Engineer: The site on the regulatory protein SoxS from Rhodobacterales mixes exposed hydrophobic side chains with acids, arginines and open backbone. An antibody Fv has to cover the greasy parts while finding partners for the polar ones.

The target is: MHLLKPLIFAASVSVLAAGTDHAVAEPQLIMVDQPGCIYCERWEAEIGPAYPKTAEGQFAPLLRADLREGPPDGVSYARRVTFTPTFILIEDGTELARLDGYPGEDFFWPLLTRLLTENTDFASQKPAETVQN

The starting Fv is: VH: EVQLQESGPSLVKPSQTLSLTCSVTGDFIMFSEWSWIRKFPGNKLEYMGYIDGAGDTSYHPSLKSRISITRDTSKNQYYLQLNSVTTEDTATYYCARDIGDYWGQGTSVTVSS VL: DIVLTQSPATLSVTPGDSVSLSCRASQSVKKYLHWYQQKSHESPRLLIKYRKFRGSGIPSRFSGSGSGTDFTLSINSVETEDFGMYFCQQTVDDSRTFGGGTKLEIK

The two are predicted to dock like this:
Amino acid sequence: MHLLKPLIFAASVSVLAAGTDHAVAEPQLIMVDQPGCIYCERWEAEIGPAYPKTAEGQFAPLLRADLREGPPDGVSYARRVTFTPTFILIEDGTELARLDGYPGEDFFWPLLTRLLTENTDFASQKPAETVQN
Amino acid sequence: EVQLQESGPSLVKPSQTLSLTCSVTGDFIMFSEWSWIRKFPGNKLEYMGYIDGAGDTSYHPSLKSRISITRDTSKNQYYLQLNSVTTEDTATYYCARDIGDYWGQGTSVTVSS
Amino acid sequence: DIVLTQSPATLSVTPGDSVSLSCRASQSVKKYLHWYQQKSHESPRLLIKYRKFRGSGIPSRFSGSGSGTDFTLSINSVETEDFGMYFCQQTVDDSRTFGGGTKLEIK
Repeated sequence: MHLLKPLIFAASVSVLAAGTDHAVAEPQLIMVDQPGCIYCERWEAEIGPAYPKTAEGQFAPLLRADLREGPPDGVSYARRVTFTPTFILIEDGTELARLDGYPGEDFFWPLLTRLLTENTDFASQKPAETVQN
Repeated sequence: EVQLQESGPSLVKPSQTLSLTCSVTGDFIMFSEWSWIRKFPGNKLEYMGYIDGAGDTSYHPSLKSRISITRDTSKNQYYLQLNSVTTEDTATYYCARDIGDYWGQGTSVTVSS
Repeated sequence: DIVLTQSPATLSVTPGDSVSLSCRASQSVKKYLHWYQQKSHESPRLLIKYRKFRGSGIPSRFSGSGSGTDFTLSINSVETEDFGMYFCQQTVDDSRTFGGGTKLEIK
């Protein structure tokens, strides 16, 4: 009778396009992956569960993209992606920077933080060092 | 902080191979794109090529027949080789990360007999 | 190769003036256009990437605009440290061509 397609509309709303071309697009992190990618599986195990709970993950929410399918609608990559995982920082549909591969858990976080601080206003939200509130 | 430094000979004879090294500190070269750019007398900049995190290269079409960009991730260095040089290859050579968010200081190379 | 034509070749101004530098491409480079500053005896410095995004640490008096074939670098209230060469670059194809440059000099 009703409600046989509940999540599809909720998923579109989470894109938060708010339906306007003047909306301020938040930064996003795209993880380009593919089936059988061993380093993608390591990222999912070591980082994935924590990512949305961190300041970095809340500032730049993750979007997964398939290597073979190309960029998501409305997104441009600065150069083609040749391997996985590749992490691409997007703002306003434009690639600002990328991290070529997964460096392991110990180095992923500092390299991601640098990517964000060099390319966005995330530096004003420095969550790990001397936060004084 | 990311720092890049070029090193190599300042004088090379015509027909020889120019070999340059870029030493990188404060970053790991295997996770970014790394470029070579040169500046000729008269303030002309020429992009030469890059090596990416996978080790794949892309070269300026006019240089493809005589350029090679390689890397050694254990030394955190990447390299330029330019074969069969002429006096027209006299320039200041720069290494740079990605599209130039960090640059080396440049090294002046003269090709002369 | 995609040709980038910068104009004017030389721009003489007084500190405090606002200026615009032009870069025109022989074919569309979409948004893949970047601006660099190079002062005498220094390495190039990324000012603007992808037509409008300032590089790290670049003052807000620098801004970029345009798309396709016509691009502008604007400097609002030129300061004495801004004098030098300005280059545009496209990265849409493998030649990644630079423009010929505009010299910004003191009047």

Analyst: All structures here are computed, and every effect on binding comes from calculation rather than experiment. H: and L: mark the heavy and light chains, numbered sequentially rather than by an antibody scheme. Residues without a prefix belong to the target.

Engineer: Take H:A54G/L:F53Y. H:A54 rests against F83, and L:F53 against T94 and L96. Is this mutant predicted to attach better than the start?

Analyst: No, about as before, so the start remains the running best. The glycine nearly loses F83, while the tyrosine keeps the old contacts, leans on E91 and hydrogen bonds to its backbone. A loss and a gain may cancel, or neither may matter much.

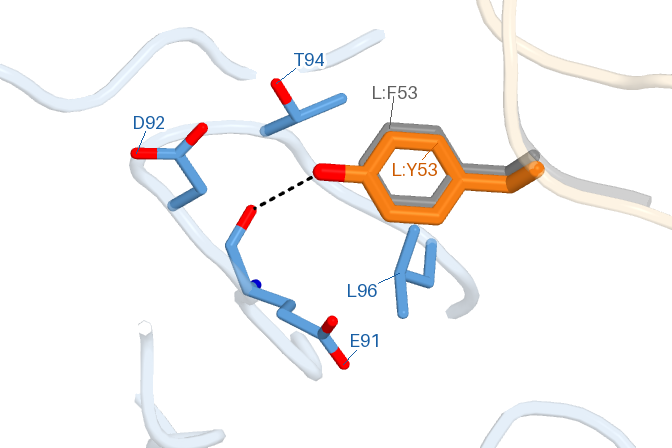
L:F53Y beside E91, D92, T94 and L96, with the old side chain gray, the new one orange and the target's residues blue. Only one of the repeated predictions is pictured each time, with dashes for its possible hydrogen bonds; the description keeps to bonds found in a majority of the models.

Engineer: L:D93, in CDR-L3, has no stable target contact. Does L:D93T help, hurt or make no difference?

Analyst: It is predicted to be neutral and is not kept. Threonine finds no partner either, which probably explains why losing the charge matters so little.

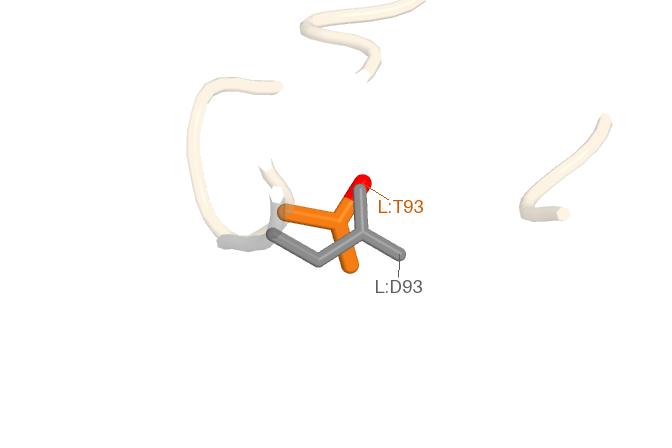
L:D93T, with no target residue near enough to draw.

Engineer: H:F28, in CDR-H1, lies against F107. Does H:F28Q make the binder less effective?

Analyst: Yes, less effective in the prediction, so phenylalanine stays. Glutamine only grazes F107. A flexible polar amide is probably a poor substitute for a ring on this hydrophobic stretch of helix.

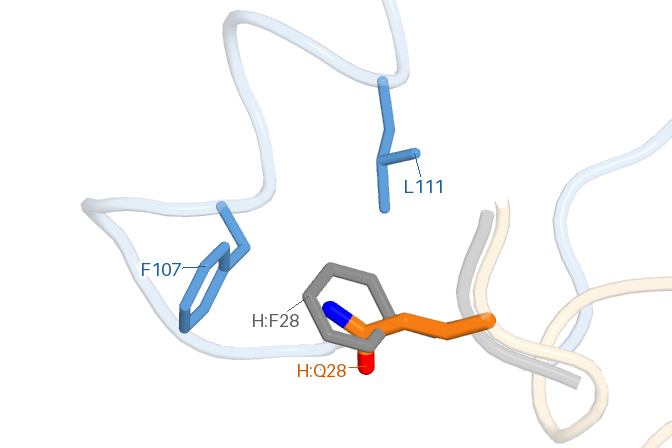
H:F28Q with the target's F107 and L111.

Engineer: H:M30 only brushes D100. After H:M30A, how does the binder compare with the running best?

Analyst: It is predicted to bind better and becomes the running best. Alanine's contact with D100 is just as faint, so the contacts don't explain the gain.

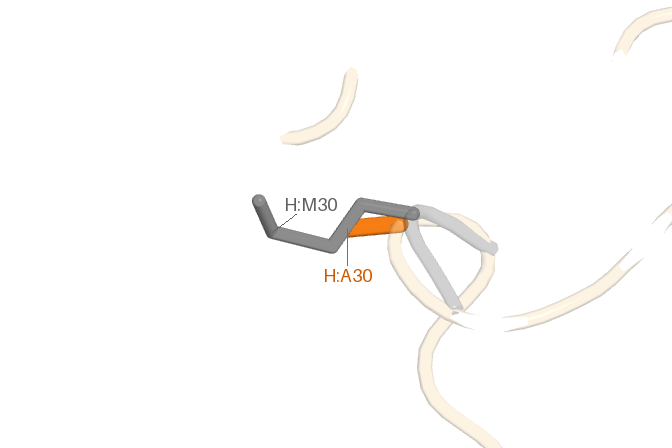
H:M30A, shown without target residues because none is close enough.

Engineer: H:E33 lies along R79 and forms a salt bridge with it. What is H:E33D likely to do to binding?

Analyst: Likely nothing, and it is not adopted. Aspartate keeps both interactions, and H:Y50 also settles against R79. The new acid sits near the like-charged D100, while H:D52 loses that same proximity. Either acid seems able to serve the arginine.

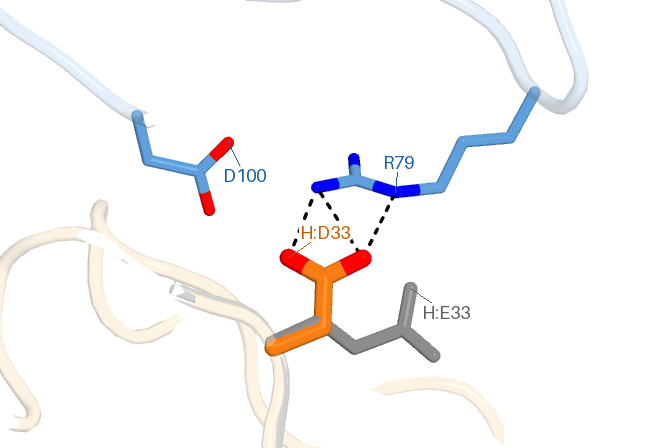
H:E33D with R79 and D100.

Engineer: In CDR-L3, L:T91 skims A78, and L:R96 sits close to another positive charge, R79. Does L:T91N/L:R96W attach better?

Analyst: No, it is predicted to attach less well and is dropped. Asparagine still skims A78, and tryptophan hardly reaches R79. H:Y50 gains contact with R79, and H:E33 with R98. H:E33 replaces H:D52 near D100, and H:D52 loses its salt bridge to R79. That rearrangement may outweigh removing a repulsion, but neither change can be blamed alone.

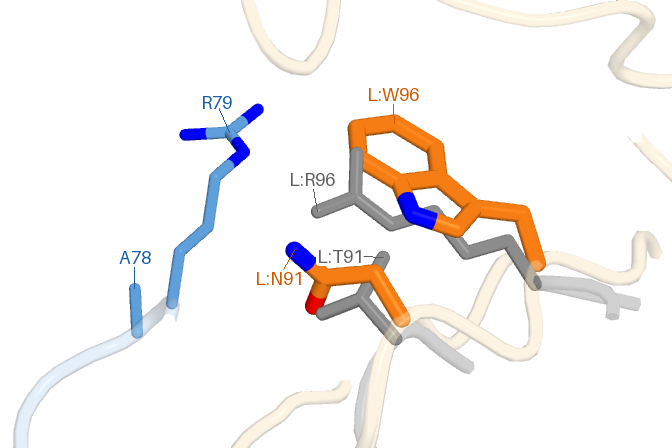
L:T91N/L:R96W with A78 and R79.

Engineer: H:F31 covers L99, D100, G101 and P103, and hydrogen bonds backbone to backbone with D100. How do you rate H:F31S?

Analyst: It hurts badly in the prediction and is rejected. No reliable bound arrangement emerges, so I can't describe new contacts. Serine could make the same backbone bond, which suggests that the ring supplies essential packing and holds that backbone in place.

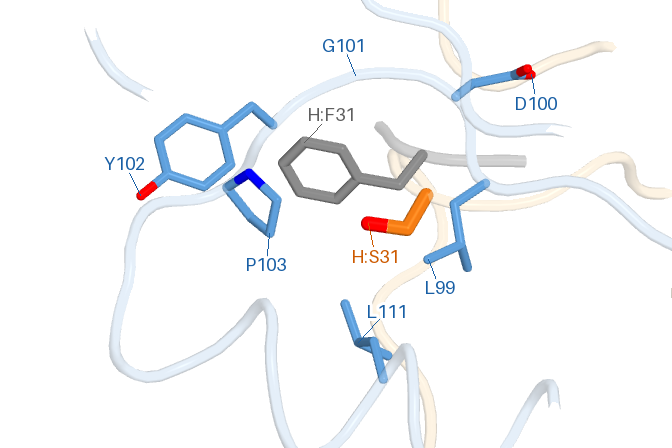
H:F31S with L99, D100, G101, Y102, P103 and L111.

Engineer: H:G53, in CDR-H2, hydrogen bonds to D100 through its backbone. Is the binder less effective with H:G53H?

Analyst: Yes, it is predicted to be far less effective, and its placement on the target is uncertain. Glycine stays. A ring may not fit where the backbone comes so close, or the loop may need angles that favor glycine.

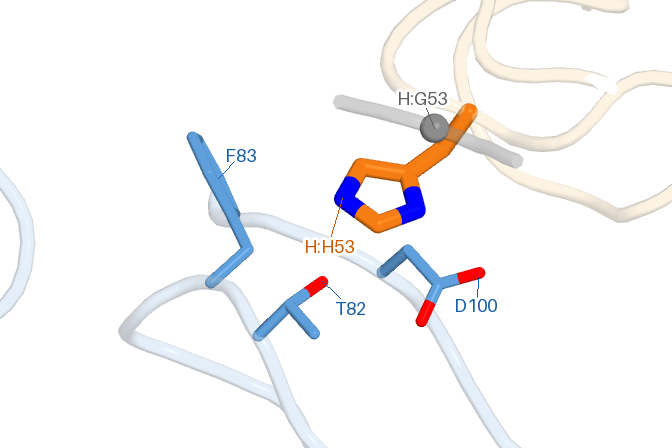
H:G53H with T82, F83 and D100.

Engineer: How does H:G53N, at that same backbone contact with D100, compare with the running best?

Analyst: It is predicted to bind far worse, again without a trustworthy pose, and is discarded. Asparagine is smaller than histidine and often tolerates glycine-like angles, so lack of room seems the likelier explanation for both.

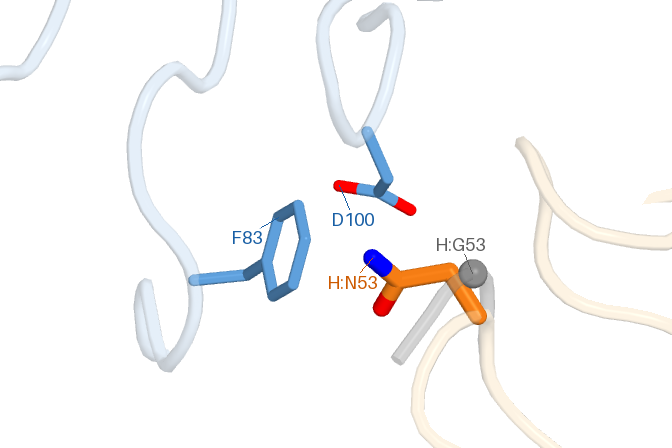
H:G53N with F83 and D100.

Engineer: H:I29 has no lasting target contact, and H:A54 rests against F83. What is H:I29V/H:A54G likely to do?

Analyst: Likely enhance binding, and both changes enter the running best. Valine stays clear of the target, and glycine nearly lets go of F83. Elsewhere H:F28 reaches L111 and L:K49 lies against L96, while H:F31 loses L99. The loops may seat a little differently. H:A54G appeared earlier without a net gain, but with another partner and background, so the credit stays with the pair.

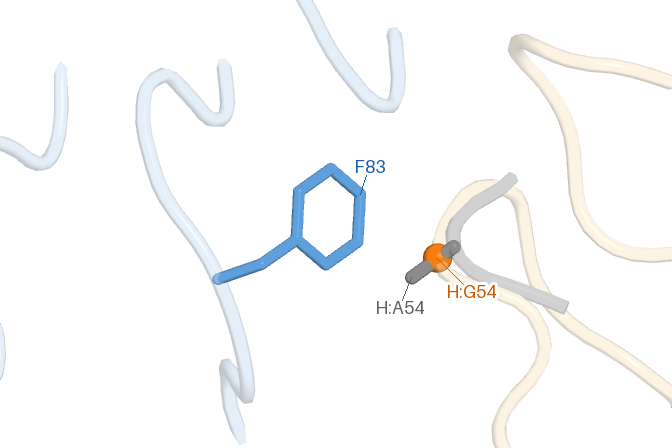
H:A54G with the target's F83.

Engineer: L:Y32 hydrogen bonds to the backbone of Y77. Does L:Y32H attach better than the running best?

Analyst: No, less well by the prediction, so tyrosine remains. Histidine only grazes S76, Y77 and A78, and neighboring L:K31 loses its hydrogen bond and packing with T94. The shorter side chain probably cannot span the gap, loosening this part of CDR-L1.

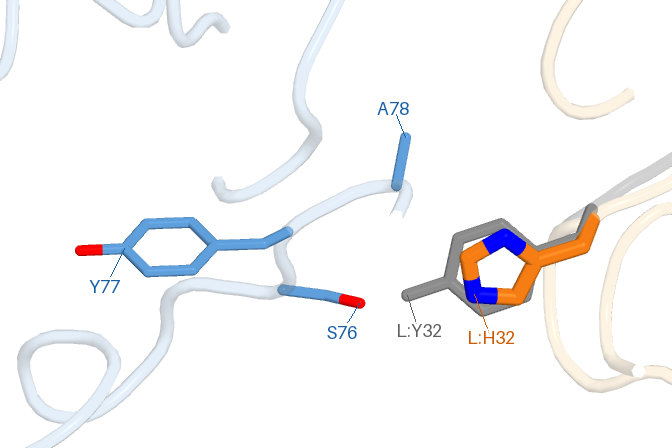
L:Y32H with S76, Y77 and A78.

Engineer: H:D52 forms a salt bridge with R79 while sitting near D100, and H:D56 hydrogen bonds to T82. What is your rating of H:D52T/H:D56S?

Analyst: It is predicted to hurt and is set aside. Threonine just brushes D100, serine just brushes T82, and the backbone bond from H:G53 to D100 disappears. Easing the repulsion apparently doesn't repay the lost polar network, though the two changes can't be separated.

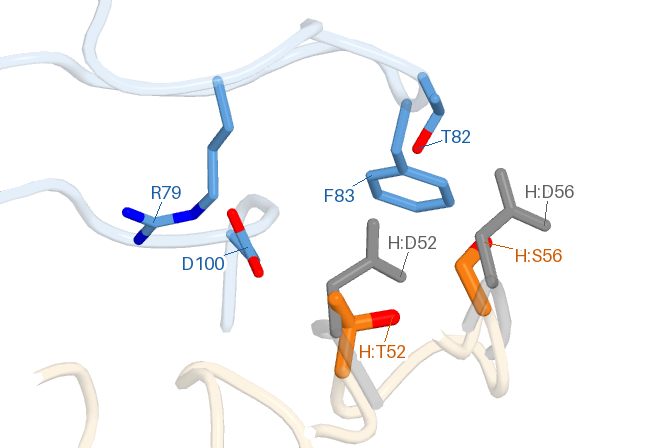
H:D52T/H:D56S with R79, T82, F83 and D100.

Engineer: H:D52E/H:R97Y alters that same aspartate between R79 and D100, along with H:R97, which bridges to E118 close to the positive R114. Is this mutant less effective?

Analyst: Yes, far less in the prediction, and it is not kept. There is no dependable pose to inspect. The longer acid might crowd CDR-H2, and tyrosine cannot form a salt bridge with E118. Either or both could be responsible.

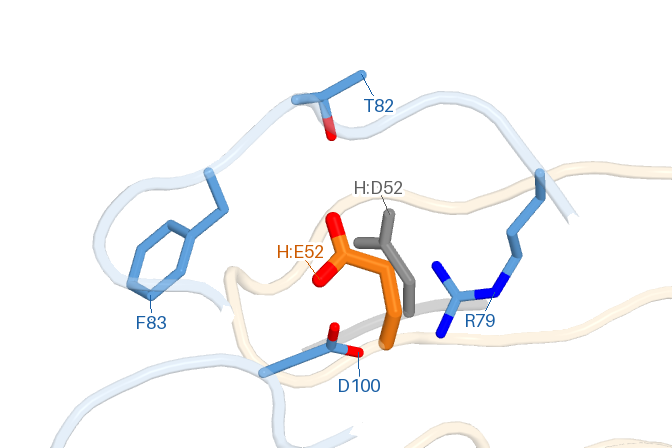
H:D52E with R79, T82, F83 and D100.

Engineer: H:D101, in CDR-H3, lies near the like-charged E118. How does H:D101P compare?

Analyst: It is predicted to bind comparably, so the running best stands. Proline has no steady contact with the target. Perhaps the repulsion is weak, or proline's rigidity offsets the relief.

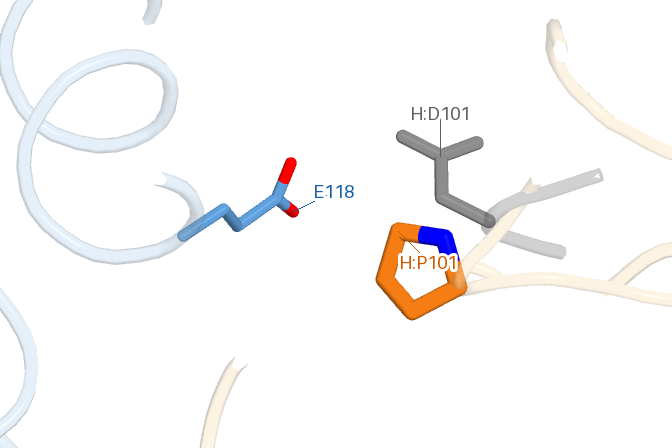
H:D101P with the target's E118.

Engineer: H:S32 makes only glancing contact with D100. What should I expect from H:S32R?

Analyst: Binding is likely enhanced, and this becomes the running best. Arginine lies against L99, although L:Y50 loses L96. Its long side chain plausibly covers the leucine that H:F31 has left. Nearby acids may welcome the charge, but no salt bridge to it is predicted.

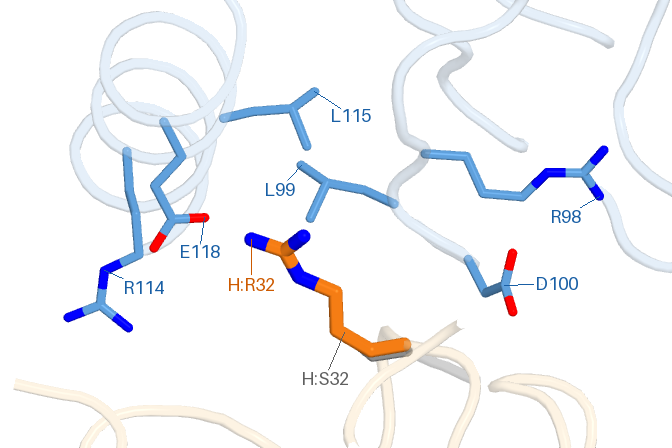
H:S32R with R98, L99, D100, R114, L115 and E118.

Engineer: H:R97 still pairs with E118 beside R114. Does H:R97K attach better?

Analyst: No, it is predicted to attach less well, so arginine stays. Lysine keeps both the salt bridge and the proximity to R114, but hydrogen bonds from H:Y102 to E118 and from H:D52 to T82 vanish. H:D27 replaces H:D101 near E118, and H:F31 gains packing with L99 and D100. Charge alone seems insufficient, and arginine's broad guanidinium may organize its neighbors.

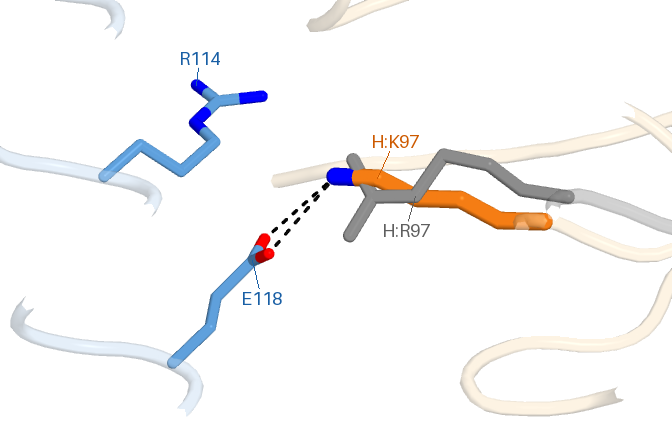
H:R97K with R114 and E118.

Engineer: Which design is best overall?

Analyst: The one carrying H:I29V/H:M30A/H:S32R/H:A54G. It is predicted to bind far better than the start, with a confidently modelled interface.

Its sequence is: VH: EVQLQESGPSLVKPSQTLSLTCSVTGDFVAFREWSWIRKFPGNKLEYMGYIDGGGDTSYHPSLKSRISITRDTSKNQYYLQLNSVTTEDTATYYCARDIGDYWGQGTSVTVSS VL: DIVLTQSPATLSVTPGDSVSLSCRASQSVKKYLHWYQQKSHESPRLLIKYRKFRGSGIPSRFSGSGSGTDFTLSINSVETEDFGMYFCQQTVDDSRTFGGGTKLEIK

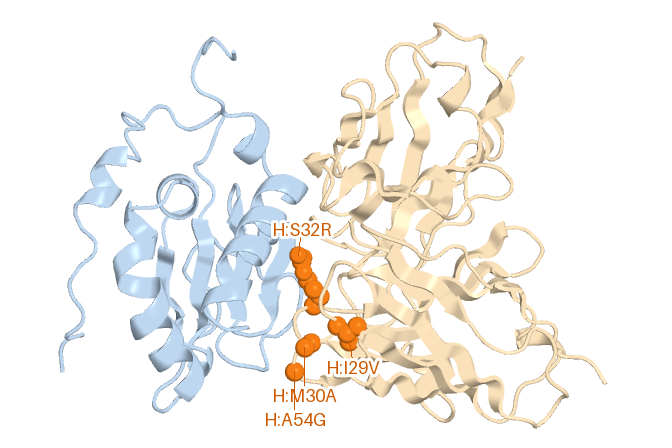
The whole final complex, with the target pale blue, the binder pale orange and side chains that differ from the start as orange spheres.

Engineer: What does this target want from a binder?

Analyst: The predictions favor aromatic rings at H:F28, against F107 and L111, and at H:F31, over G101 and P103. They favor arginine at H:32 to cover L99, and glycine at H:53, where the backbone meets D100. A small residue suits H:30, and H:V29 with H:G54 is favored as a pair.

Among the polar contacts, they favor an acid of either length at H:33 for R79, keeping H:D52 and H:D56 for R79 and T82, arginine at H:97 for E118, and tyrosine at L:32 to reach the Y77 backbone. They argue against polar replacements for the CDR-H1 rings, adding a side chain at H:53, and assuming that removing a like charge helps without checking the bonds around it.